# Fitting a nanobody to a Bacillus integrase domain

The surface this nanobody covers is an exposed strand rich in arginine and lysine, along with part of a neighbouring strand and some nearby loops. It belongs to an AP2-like integrase N-terminal domain-containing protein from Bacillus. All structures and binding effects here come from computation, not from measurement.

Target sequence: MKKRTKYDDVYIDDNGVIFYQIECQSEGKRIRKKCKVGSDGKPFLSAFEAHKEVTRLKRELNQRRSNDHL

Starting nanobody: QVQLQESGGGLVQAGGSLRLSCAASGSTSSISAEDWDRQAPGKQRELVATINSKGTTEYADSVKGRFTISRDNAKNTVYLQMNSLKPEDTAVYYCNAEVEQSPYQYISYWGQGTQVTVSS

Predicted complex (target, then binder):
Amino acid sequence: MKKRTKYDDVYIDDNGVIFYQIECQSEGKRIRKKCKVGSDGKPFLSAFEAHKEVTRLKRELNQRRSNDHL
Amino acid sequence: QVQLQESGGGLVQAGGSLRLSCAASGSTSSISAEDWDRQAPGKQRELVATINSKGTTEYADSVKGRFTISRDNAKNTVYLQMNSLKPEDTAVYYCNAEVEQSPYQYISYWGQGTQVTVSS
């Protein structure tokens, strides 16, 4: 069972592993993306690190949706 | 890439039973967990039951003791046995499969859904 953190979309699993999880649309279908590592491939050392990563991803996804033609 | 096909929904009287099936195809060896979710009209989608690759299960409180999730690995199929159905169980039921795309990075997809309608 995952536990919430003070950051939206950032959780801790039963083994103490920090991850983020978001839902989005891709090509007309719903998907959920969950990551236990940052872009460097390393585990998150804090919920804040995961928060920064998921915030960047959400910004990137919103930019892509605005430029769907591209 | 994993494709999911739900089946087994329908109309049933309160107190009755249904068994839902979710057949997975494609790259199924990467599946780390499978879920059943449901969404009633005007409500948010909610998790109903989950089963991980070790066979560990968890259930929403509203269905505990009435619903059972199970998996047949040989058929790549996950089942939801729904017993003692109530009108409030009426919803579209979605299968979800979580796939590890690369180490520690996962993407999940939902199927198209199957309608369950429980009449009083």
């Amino acid at each position: 069972m995952k536990k919430r953190t003070k950051y939206d979309d950032v959780y801790i699993d039963d083994n103490g592993v920090i991850f983020y999880q978001i839902e989005c649309q891709s090509e007309g279908k719903r998907i959920r993306k969950k990551c236990k590592v940052g872009s460097d491939g390393k585990p998150f050392l804090s919920a804040f690190e995961a928060h920064k990563e998921v915030t960047r991803l959400k910004r990137e996804l919103n930019q892509r949706r605005s430029n769907d033609h591209l | 890439q994993v494709q999911l096909q739900e089946s087994g929904g329908g109309l049933v009287q309160a107190g009755g039973s249904l068994r839902l099936s979710c057949a997975a195809s494609g790259s199924t060896s990467s599946i780390s967990a499978e879920d059943w979710d449901r969404q009633a009209p005007g409500k948010q989608r909610e998790l109903v039951a989950t089963i991980n690759s070790k066979g560990t299960t968890e259930y929403a409180d509203s269905v505990k003791g009435r619903f059972t999730i199970s998996r047949d690995n040989a058929k790549n199929t996950v089942y939801l046995q729904m017993n003692s159905l109530k009108p409030e169980d009426t919803a579209v039921y979605y299968c979800n499969a979580e796939v590890e795309q690369s180490p520690y990075q996962y993407i999940s997809y939902w199927g198209q859904g199957t309608q369950v309608t429980v009449s009083s």

Residues are numbered sequentially along each chain, without an antibody numbering scheme. The nanobody's third binding loop, CDR3, lies alongside the target's strand, held by backbone hydrogen bonds to the target's Arg32, Lys34 and Lys36. Each mutant makes one replacement in the running best, which is initially the starting nanobody.

## 1. Ser108 to Tyr

Problem: True or false: the Ser108 to Tyr mutant is predicted to bind less tightly than the running best.

Solution: True, much less tightly. In CDR3, Ser108 rests against the target's Arg32 and shares a backbone hydrogen bond with it. With tyrosine, the nanobody cannot be placed reliably, perhaps because the ring needs more room than the site offers.

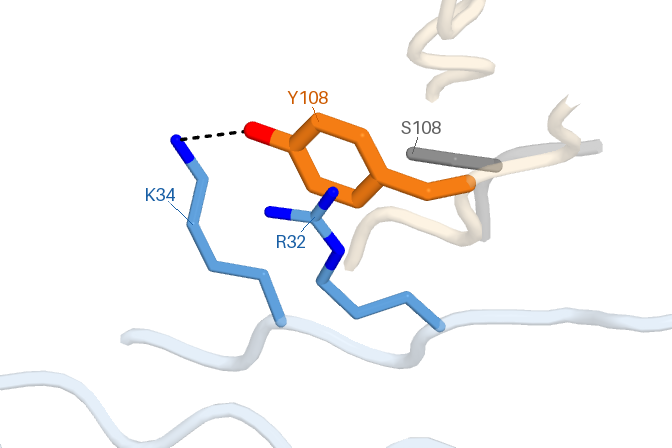
Ser108 to Tyr near the target's Arg32 and Lys34, with the old side chain gray, the new one orange and target residues blue. Each close-up shows one of several predicted models, with close polar atoms joined by dashes; the text counts only contacts that most of the models share.

## 2. Asn96 to Asp

Problem: For predicted binding, is Asn96 to Asp an upgrade or a downgrade?

Solution: A large downgrade. Asn96, at the base of CDR3, hydrogen-bonds to the target's Arg32. Aspartate sounds like a natural partner for arginine, yet the mutant has no dependable binding position. The nanobody's Asp35 already pairs with Arg32, so another negative charge may be unwelcome.

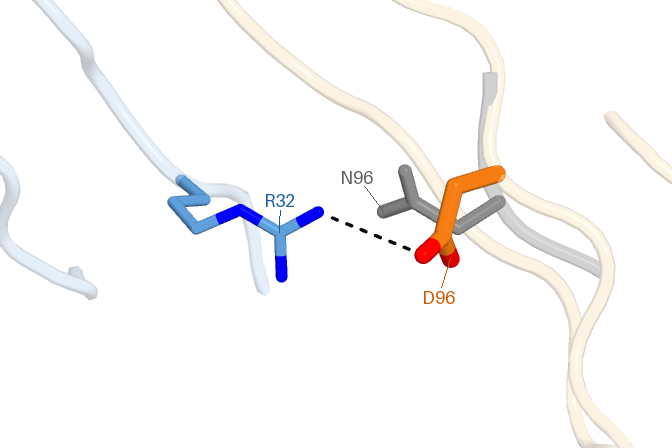
Asn96 to Asp beside the target's Arg32.

## 3. Ser108 to Gly

Problem: Is the target expected to be bound less tightly after Ser108 to Gly?

Solution: No, more tightly, and this mutant becomes the running best. Glycine gives up serine's snug contact with the target's Arg32 but keeps the backbone hydrogen bond. In the nanobody's framework, Trp110 gains a hydrogen bond to the target's Glu23, Arg45 loses its salt bridge to that residue, and Leu47 meets the target's Met1. Removing the side chain may let the strands settle together more comfortably.

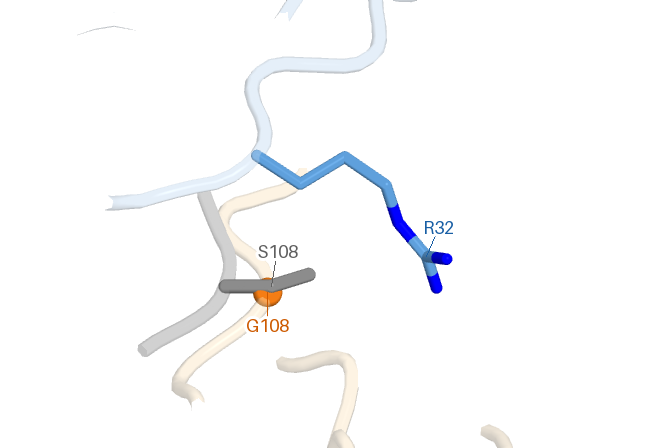
Ser108 to Gly next to the target's Arg32.

## 4. Gly108 to Ala

Problem: True or false: Gly108 to Ala weakens predicted binding.

Solution: True, it does. Alanine keeps the backbone bond and restores close contact with the target's Arg32, while the target's Glu23 trades the nanobody's Trp110 for Arg45 again. Even a methyl group seems to get in the way.

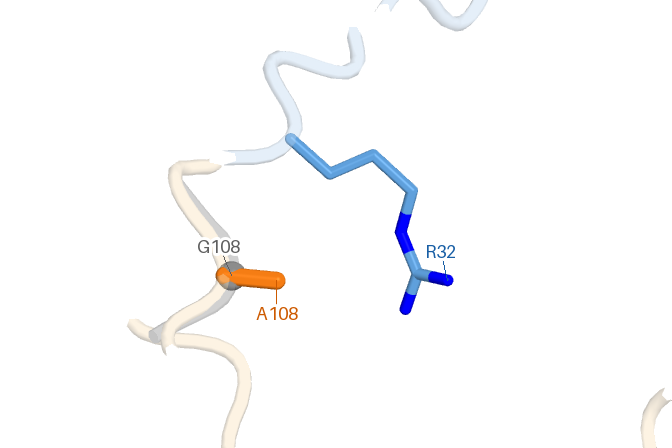
Gly108 to Ala, shown with the target's Arg32.

## 5. Asp35 to Val

Problem: Is Asp35 to Val a predicted upgrade or downgrade?

Solution: A steep downgrade. Asp35, in CDR1, forms a salt bridge with the target's Arg32, whereas uncharged valine makes no lasting contact. The target's Glu23 also switches from the nanobody's Trp110 to Arg45. Leaving Arg32 without its countercharge is the likely cost.

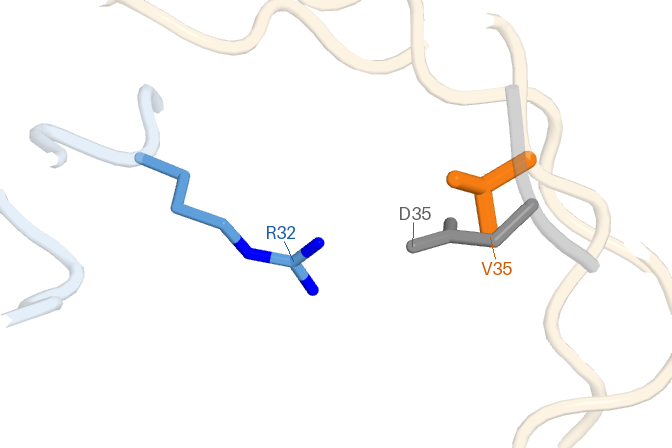
Asp35 to Val near the target's Arg32.

## 6. Tyr104 to Ala

Problem: Will the modelled grip on the target loosen after Tyr104 to Ala?

Solution: No, it stays about the same, and Tyr104 remains. This CDR3 tyrosine leans on the target's Lys36 and Val37. Alanine keeps the Val37 contact and the backbone hydrogen bond to Lys36, and the nanobody's Gln105 now reaches Val37 too. The ring appears dispensable.

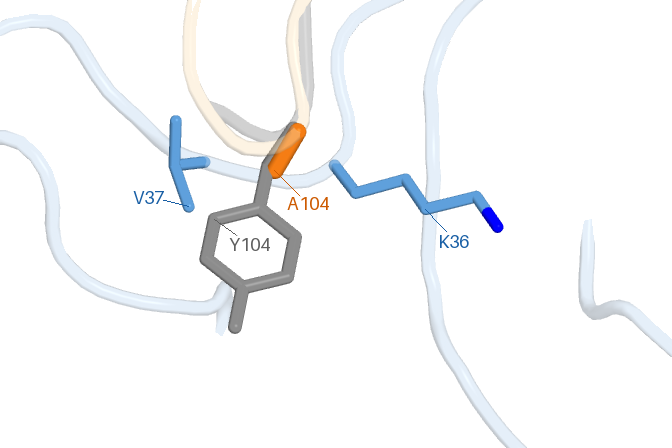
Tyr104 to Ala beside the target's Lys36 and Val37.

## 7. Ile107 to Asp

Problem: True or false: the Ile107 to Asp mutant is expected to bind less tightly than the running best.

Solution: False; binding is roughly equal, and the replacement is not kept. Ile107, in CDR3, lies against the target's Ile31 and Lys33, while aspartate touches only Ile31. The nanobody's Gln105 shifts from the target's Cys35 to Lys33, and its Trp110 loses touch with Arg30 and Ile31. The positive surroundings may compensate for the lost hydrophobic contact, though no new salt bridge appears.

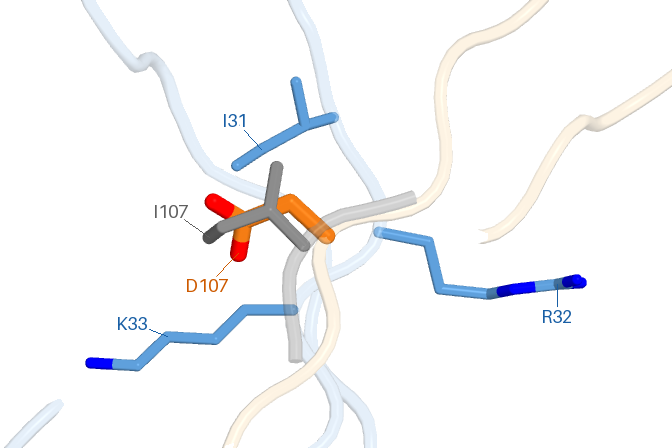
Ile107 to Asp with the target's Ile31, Arg32 and Lys33.

## 8. Tyr106 to Phe

Problem: Does Tyr106 to Phe upgrade or downgrade predicted binding?

Solution: Neither; it is a sideways move, so Tyr106 stays. Both rings at this CDR3 position lie against the target's Lys34 and Lys36, and the backbone hydrogen bond to Lys34 persists. The hydroxyl apparently adds little.

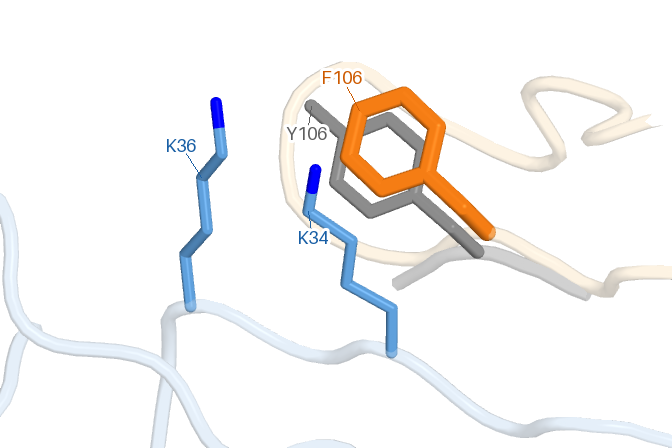
Tyr106 to Phe alongside the target's Lys34 and Lys36.

## 9. Pro103 to Val

Problem: Is the target predicted to be held less tightly after Pro103 to Val?

Solution: Yes, less tightly. Pro103, in CDR3, only grazes the target's Val37, and valine makes no persistent contact. So small a change in contacts explains little, but proline's rigid backbone may help shape the loop.

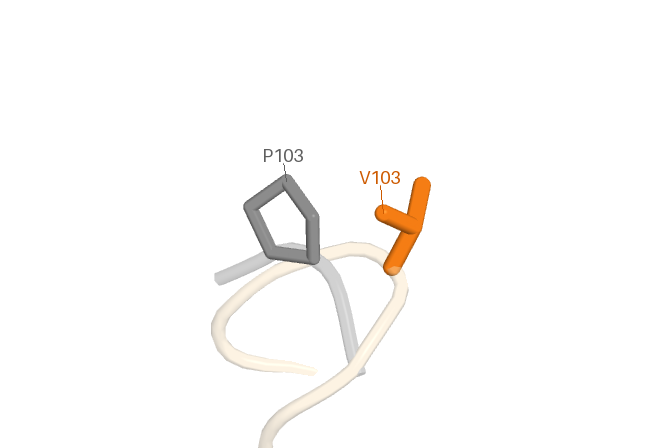
Pro103 to Val, with no target residue close enough to draw.

## 10. Asn96 to Gly

Problem: True or false: Asn96 to Gly lowers the computed affinity.

Solution: True, by a wide margin. Glycine has no side chain to take over asparagine's hydrogen bond to the target's Arg32, and no convincing complex emerges. That bond may help anchor the nanobody.

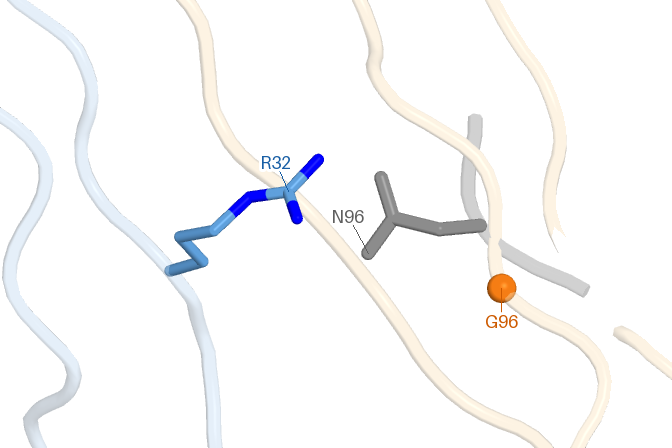
Asn96 to Gly near the target's Arg32.

## 11. Tyr104 to Ile

Problem: For modelled binding, is Tyr104 to Ile a step up or down?

Solution: A big step down. Like alanine, isoleucine keeps the backbone bond to the target's Lys36 and touches Val37, but no longer leans on Lys36. The nanobody's Gln105 also leaves the target's Cys35. These contacts hardly account for the gap from alanine; branching next to the backbone may strain the loop.

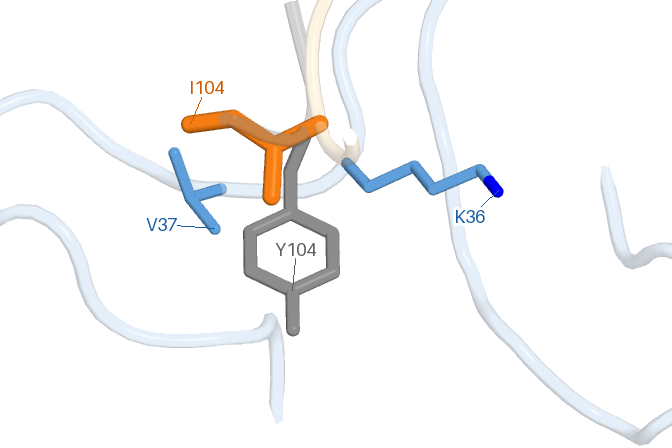
Tyr104 to Ile by the target's Lys36 and Val37.

## 12. Asn96 to Ser

Problem: Will predicted binding be weaker after Asn96 to Ser?

Solution: Yes, far weaker. Serine merely brushes the target's Arg32, where asparagine makes a hydrogen bond, and the target's Glu23 again swaps the nanobody's Trp110 for Arg45. Serine is polar but probably too short. Together with aspartate and glycine, it suggests that this position needs a neutral hydrogen-bonding group with enough reach.

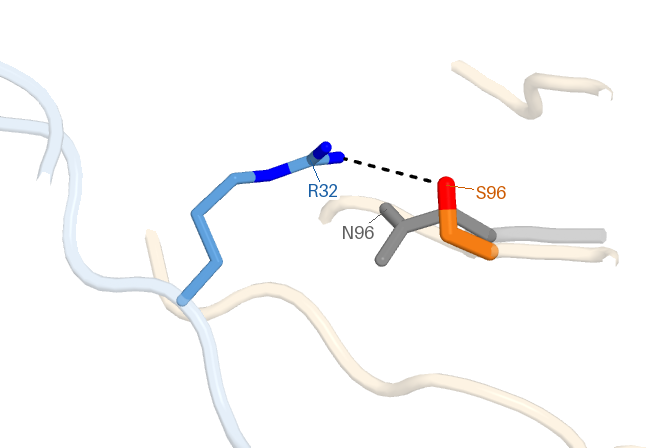
Asn96 to Ser next to the target's Arg32.

## 13. Gln105 to Glu

Problem: True or false: the Gln105 to Glu mutant binds less tightly in the model.

Solution: False; the two are about level, and Gln105 stays. This CDR3 glutamine touches the target's Cys35, whereas glutamate forms a salt bridge with Lys33 instead. The new charge pair may only repay the lost contact and the cost of shedding water.

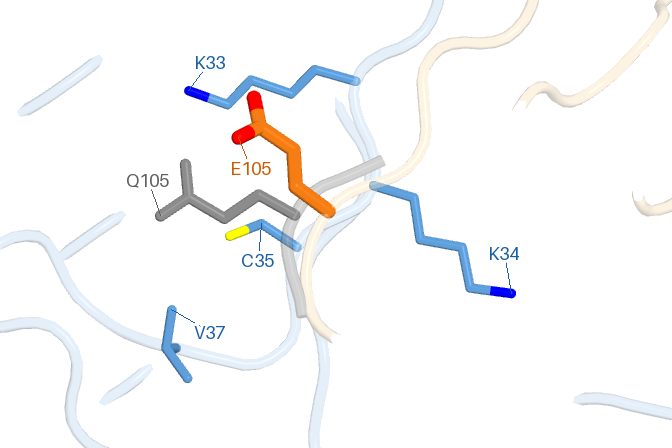
Gln105 to Glu with the target's Lys33, Lys34, Cys35 and Val37.

## 14. Glu98 to Asp

Problem: Is Glu98 to Asp expected to be an upgrade or a downgrade?

Solution: A major downgrade. Glu98, in CDR3, forms a salt bridge with the target's Lys34, and aspartate keeps it while also pressing against that lysine. However, the nanobody's Tyr106 loses its side-chain contacts with the target's Lys34 and Lys36, and its Gln105 moves from Cys35 to Lys33. The shorter acid may preserve the bridge at the expense of the surrounding fit.

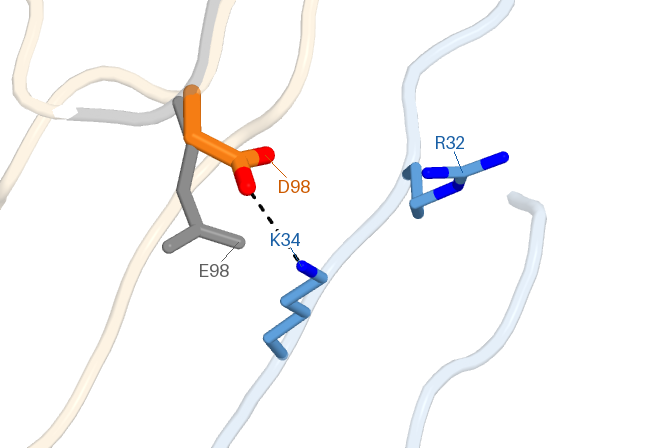
Glu98 to Asp near the target's Arg32 and Lys34.

## 15. Gly108 to Asp

Problem: Will the computed hold on the target slacken after Gly108 to Asp?

Solution: Yes, greatly. Glycine bonds to the target's Arg32 through its backbone, but aspartate leaves the nanobody without a trustworthy placement. As with tyrosine, serine and alanine, a side chain here seems to be a burden, even one whose charge complements arginine.

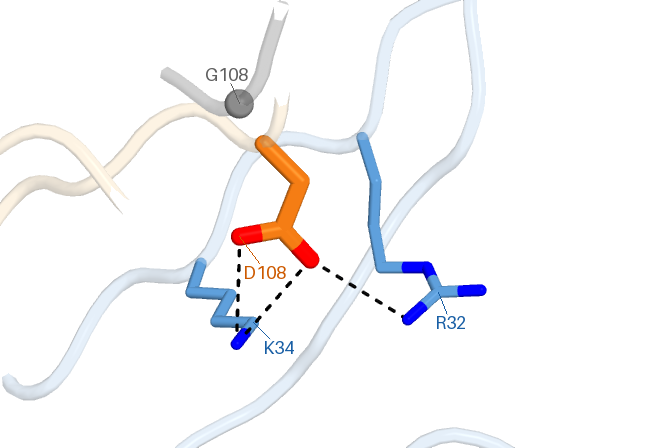
Gly108 to Asp beside the target's Arg32 and Lys34.

## 16. Glu98 to Ala

Problem: True or false: Glu98 to Ala is predicted to weaken binding.

Solution: True, and severely. Alanine cannot make the salt bridge to the target's Lys34, and the binding position becomes uncertain. Taken with the aspartate mutant, this suggests that both charge and length matter.

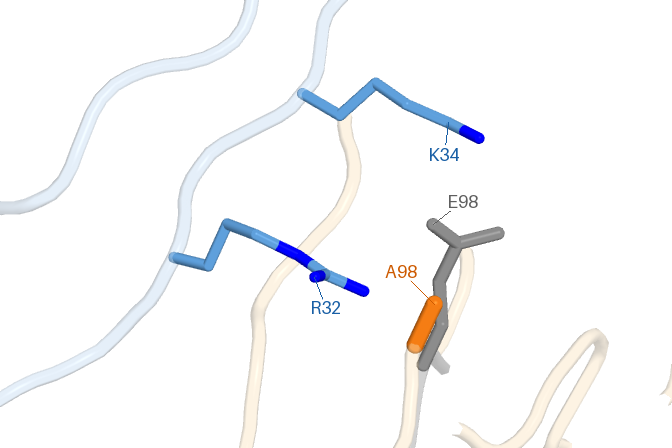
Glu98 to Ala, laid onto the earlier design's pose, with the target's Arg32 and Lys34.

## 17. Asn96 to Asp

Problem: With Gly108 now in place, is Asn96 to Asp a predicted upgrade or downgrade?

Solution: A large downgrade again. Asparagine's hydrogen bond to the target's Arg32 gives way to a complex that cannot be modelled with assurance. The preference for the neutral amide seems to hold with either serine or glycine at 108.

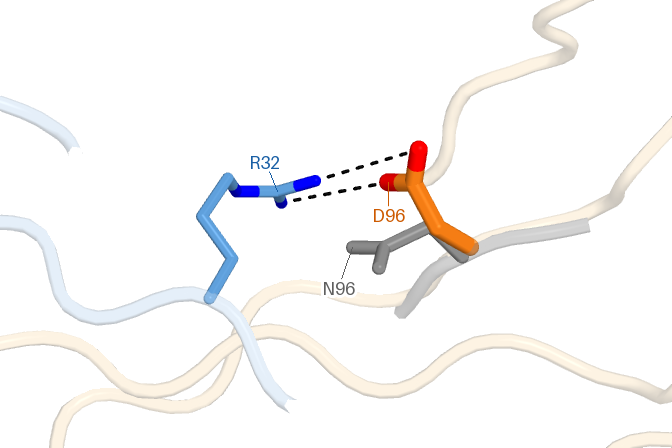
Asn96 to Asp, drawn with the target's Arg32.

## 18. Tyr104 to Gly

Problem: Is the target expected to be bound less tightly after Tyr104 to Gly?

Solution: No, more tightly, making this the running best. Glycine keeps only the backbone hydrogen bond to the target's Lys36, dropping the ring's contacts with Lys36 and Val37. The nanobody's Leu47 also leaves the target's Met1. Lost contacts do not explain a gain, so the cause may be loop shape: glycine allows backbone angles that are awkward for tyrosine and alanine, and especially for isoleucine.

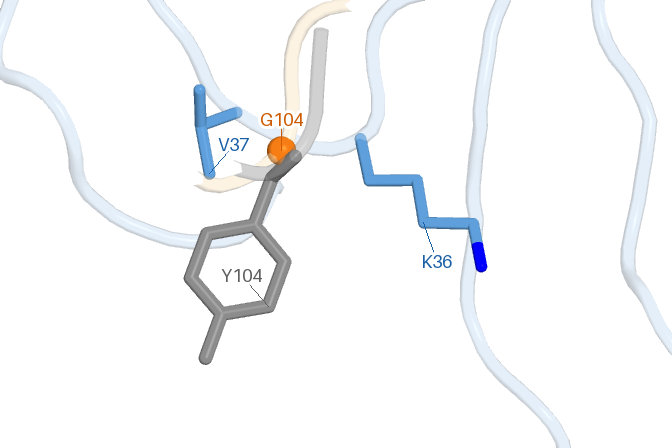
Tyr104 to Gly near the target's Lys36 and Val37.

## 19. Lys54 to Gly

Problem: True or false: the Lys54 to Gly mutant is predicted to bind less tightly than the running best.

Solution: False; binding is much the same, so Lys54 remains. Neither residue at this CDR2 position stays in contact with the target. The nanobody's Leu47 returns to the target's Met1, with no evident benefit.

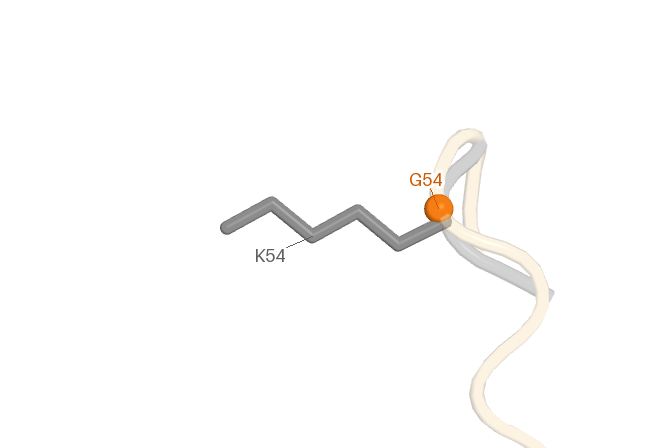
Lys54 to Gly, with no target residue near enough to show.

## What this target wants

The best design overall carries two replacements, Ser108 to Gly and Tyr104 to Gly. It is predicted to bind far better than the starting nanobody, although confidence in its modelled interface is only moderate.

Final nanobody: QVQLQESGGGLVQAGGSLRLSCAASGSTSSISAEDWDRQAPGKQRELVATINSKGTTEYADSVKGRFTISRDNAKNTVYLQMNSLKPEDTAVYYCNAEVEQSPGQYIGYWGQGTQVTVSS

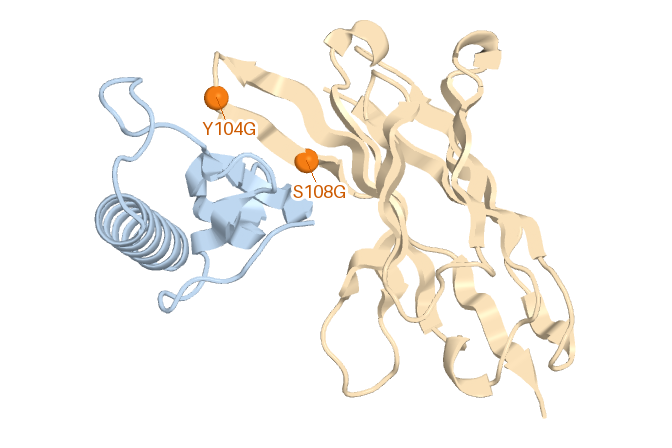
The whole final complex, with the target pale blue, the nanobody pale orange and the positions that differ from the start as orange spheres.

The predictions favor a CDR3 that pairs with the target's strand through backbone hydrogen bonds at positions 104, 106 and 108. Glycine does best at 104 and 108, while either tyrosine or phenylalanine suits 106. They also favor precise partners for the target's positive charges: Asp35 and neutral Asn96 for Arg32, and the full length of Glu98 for Lys34. The framework's Trp110 covers the target's Glu23 and Arg30 through Arg32, and Glu58 in CDR2 holds its Met1, though neither nanobody position is tested here.

The predictions argue against any side chain at 108, isoleucine at 104, valine in place of Pro103, and shortening or neutralizing the residues that meet the target's Arg32 and Lys34. Simply adding negative charge is not favored either: on this positive surface, it brings no predicted gain at 105 or 107 and a heavy predicted loss at 96 or 108.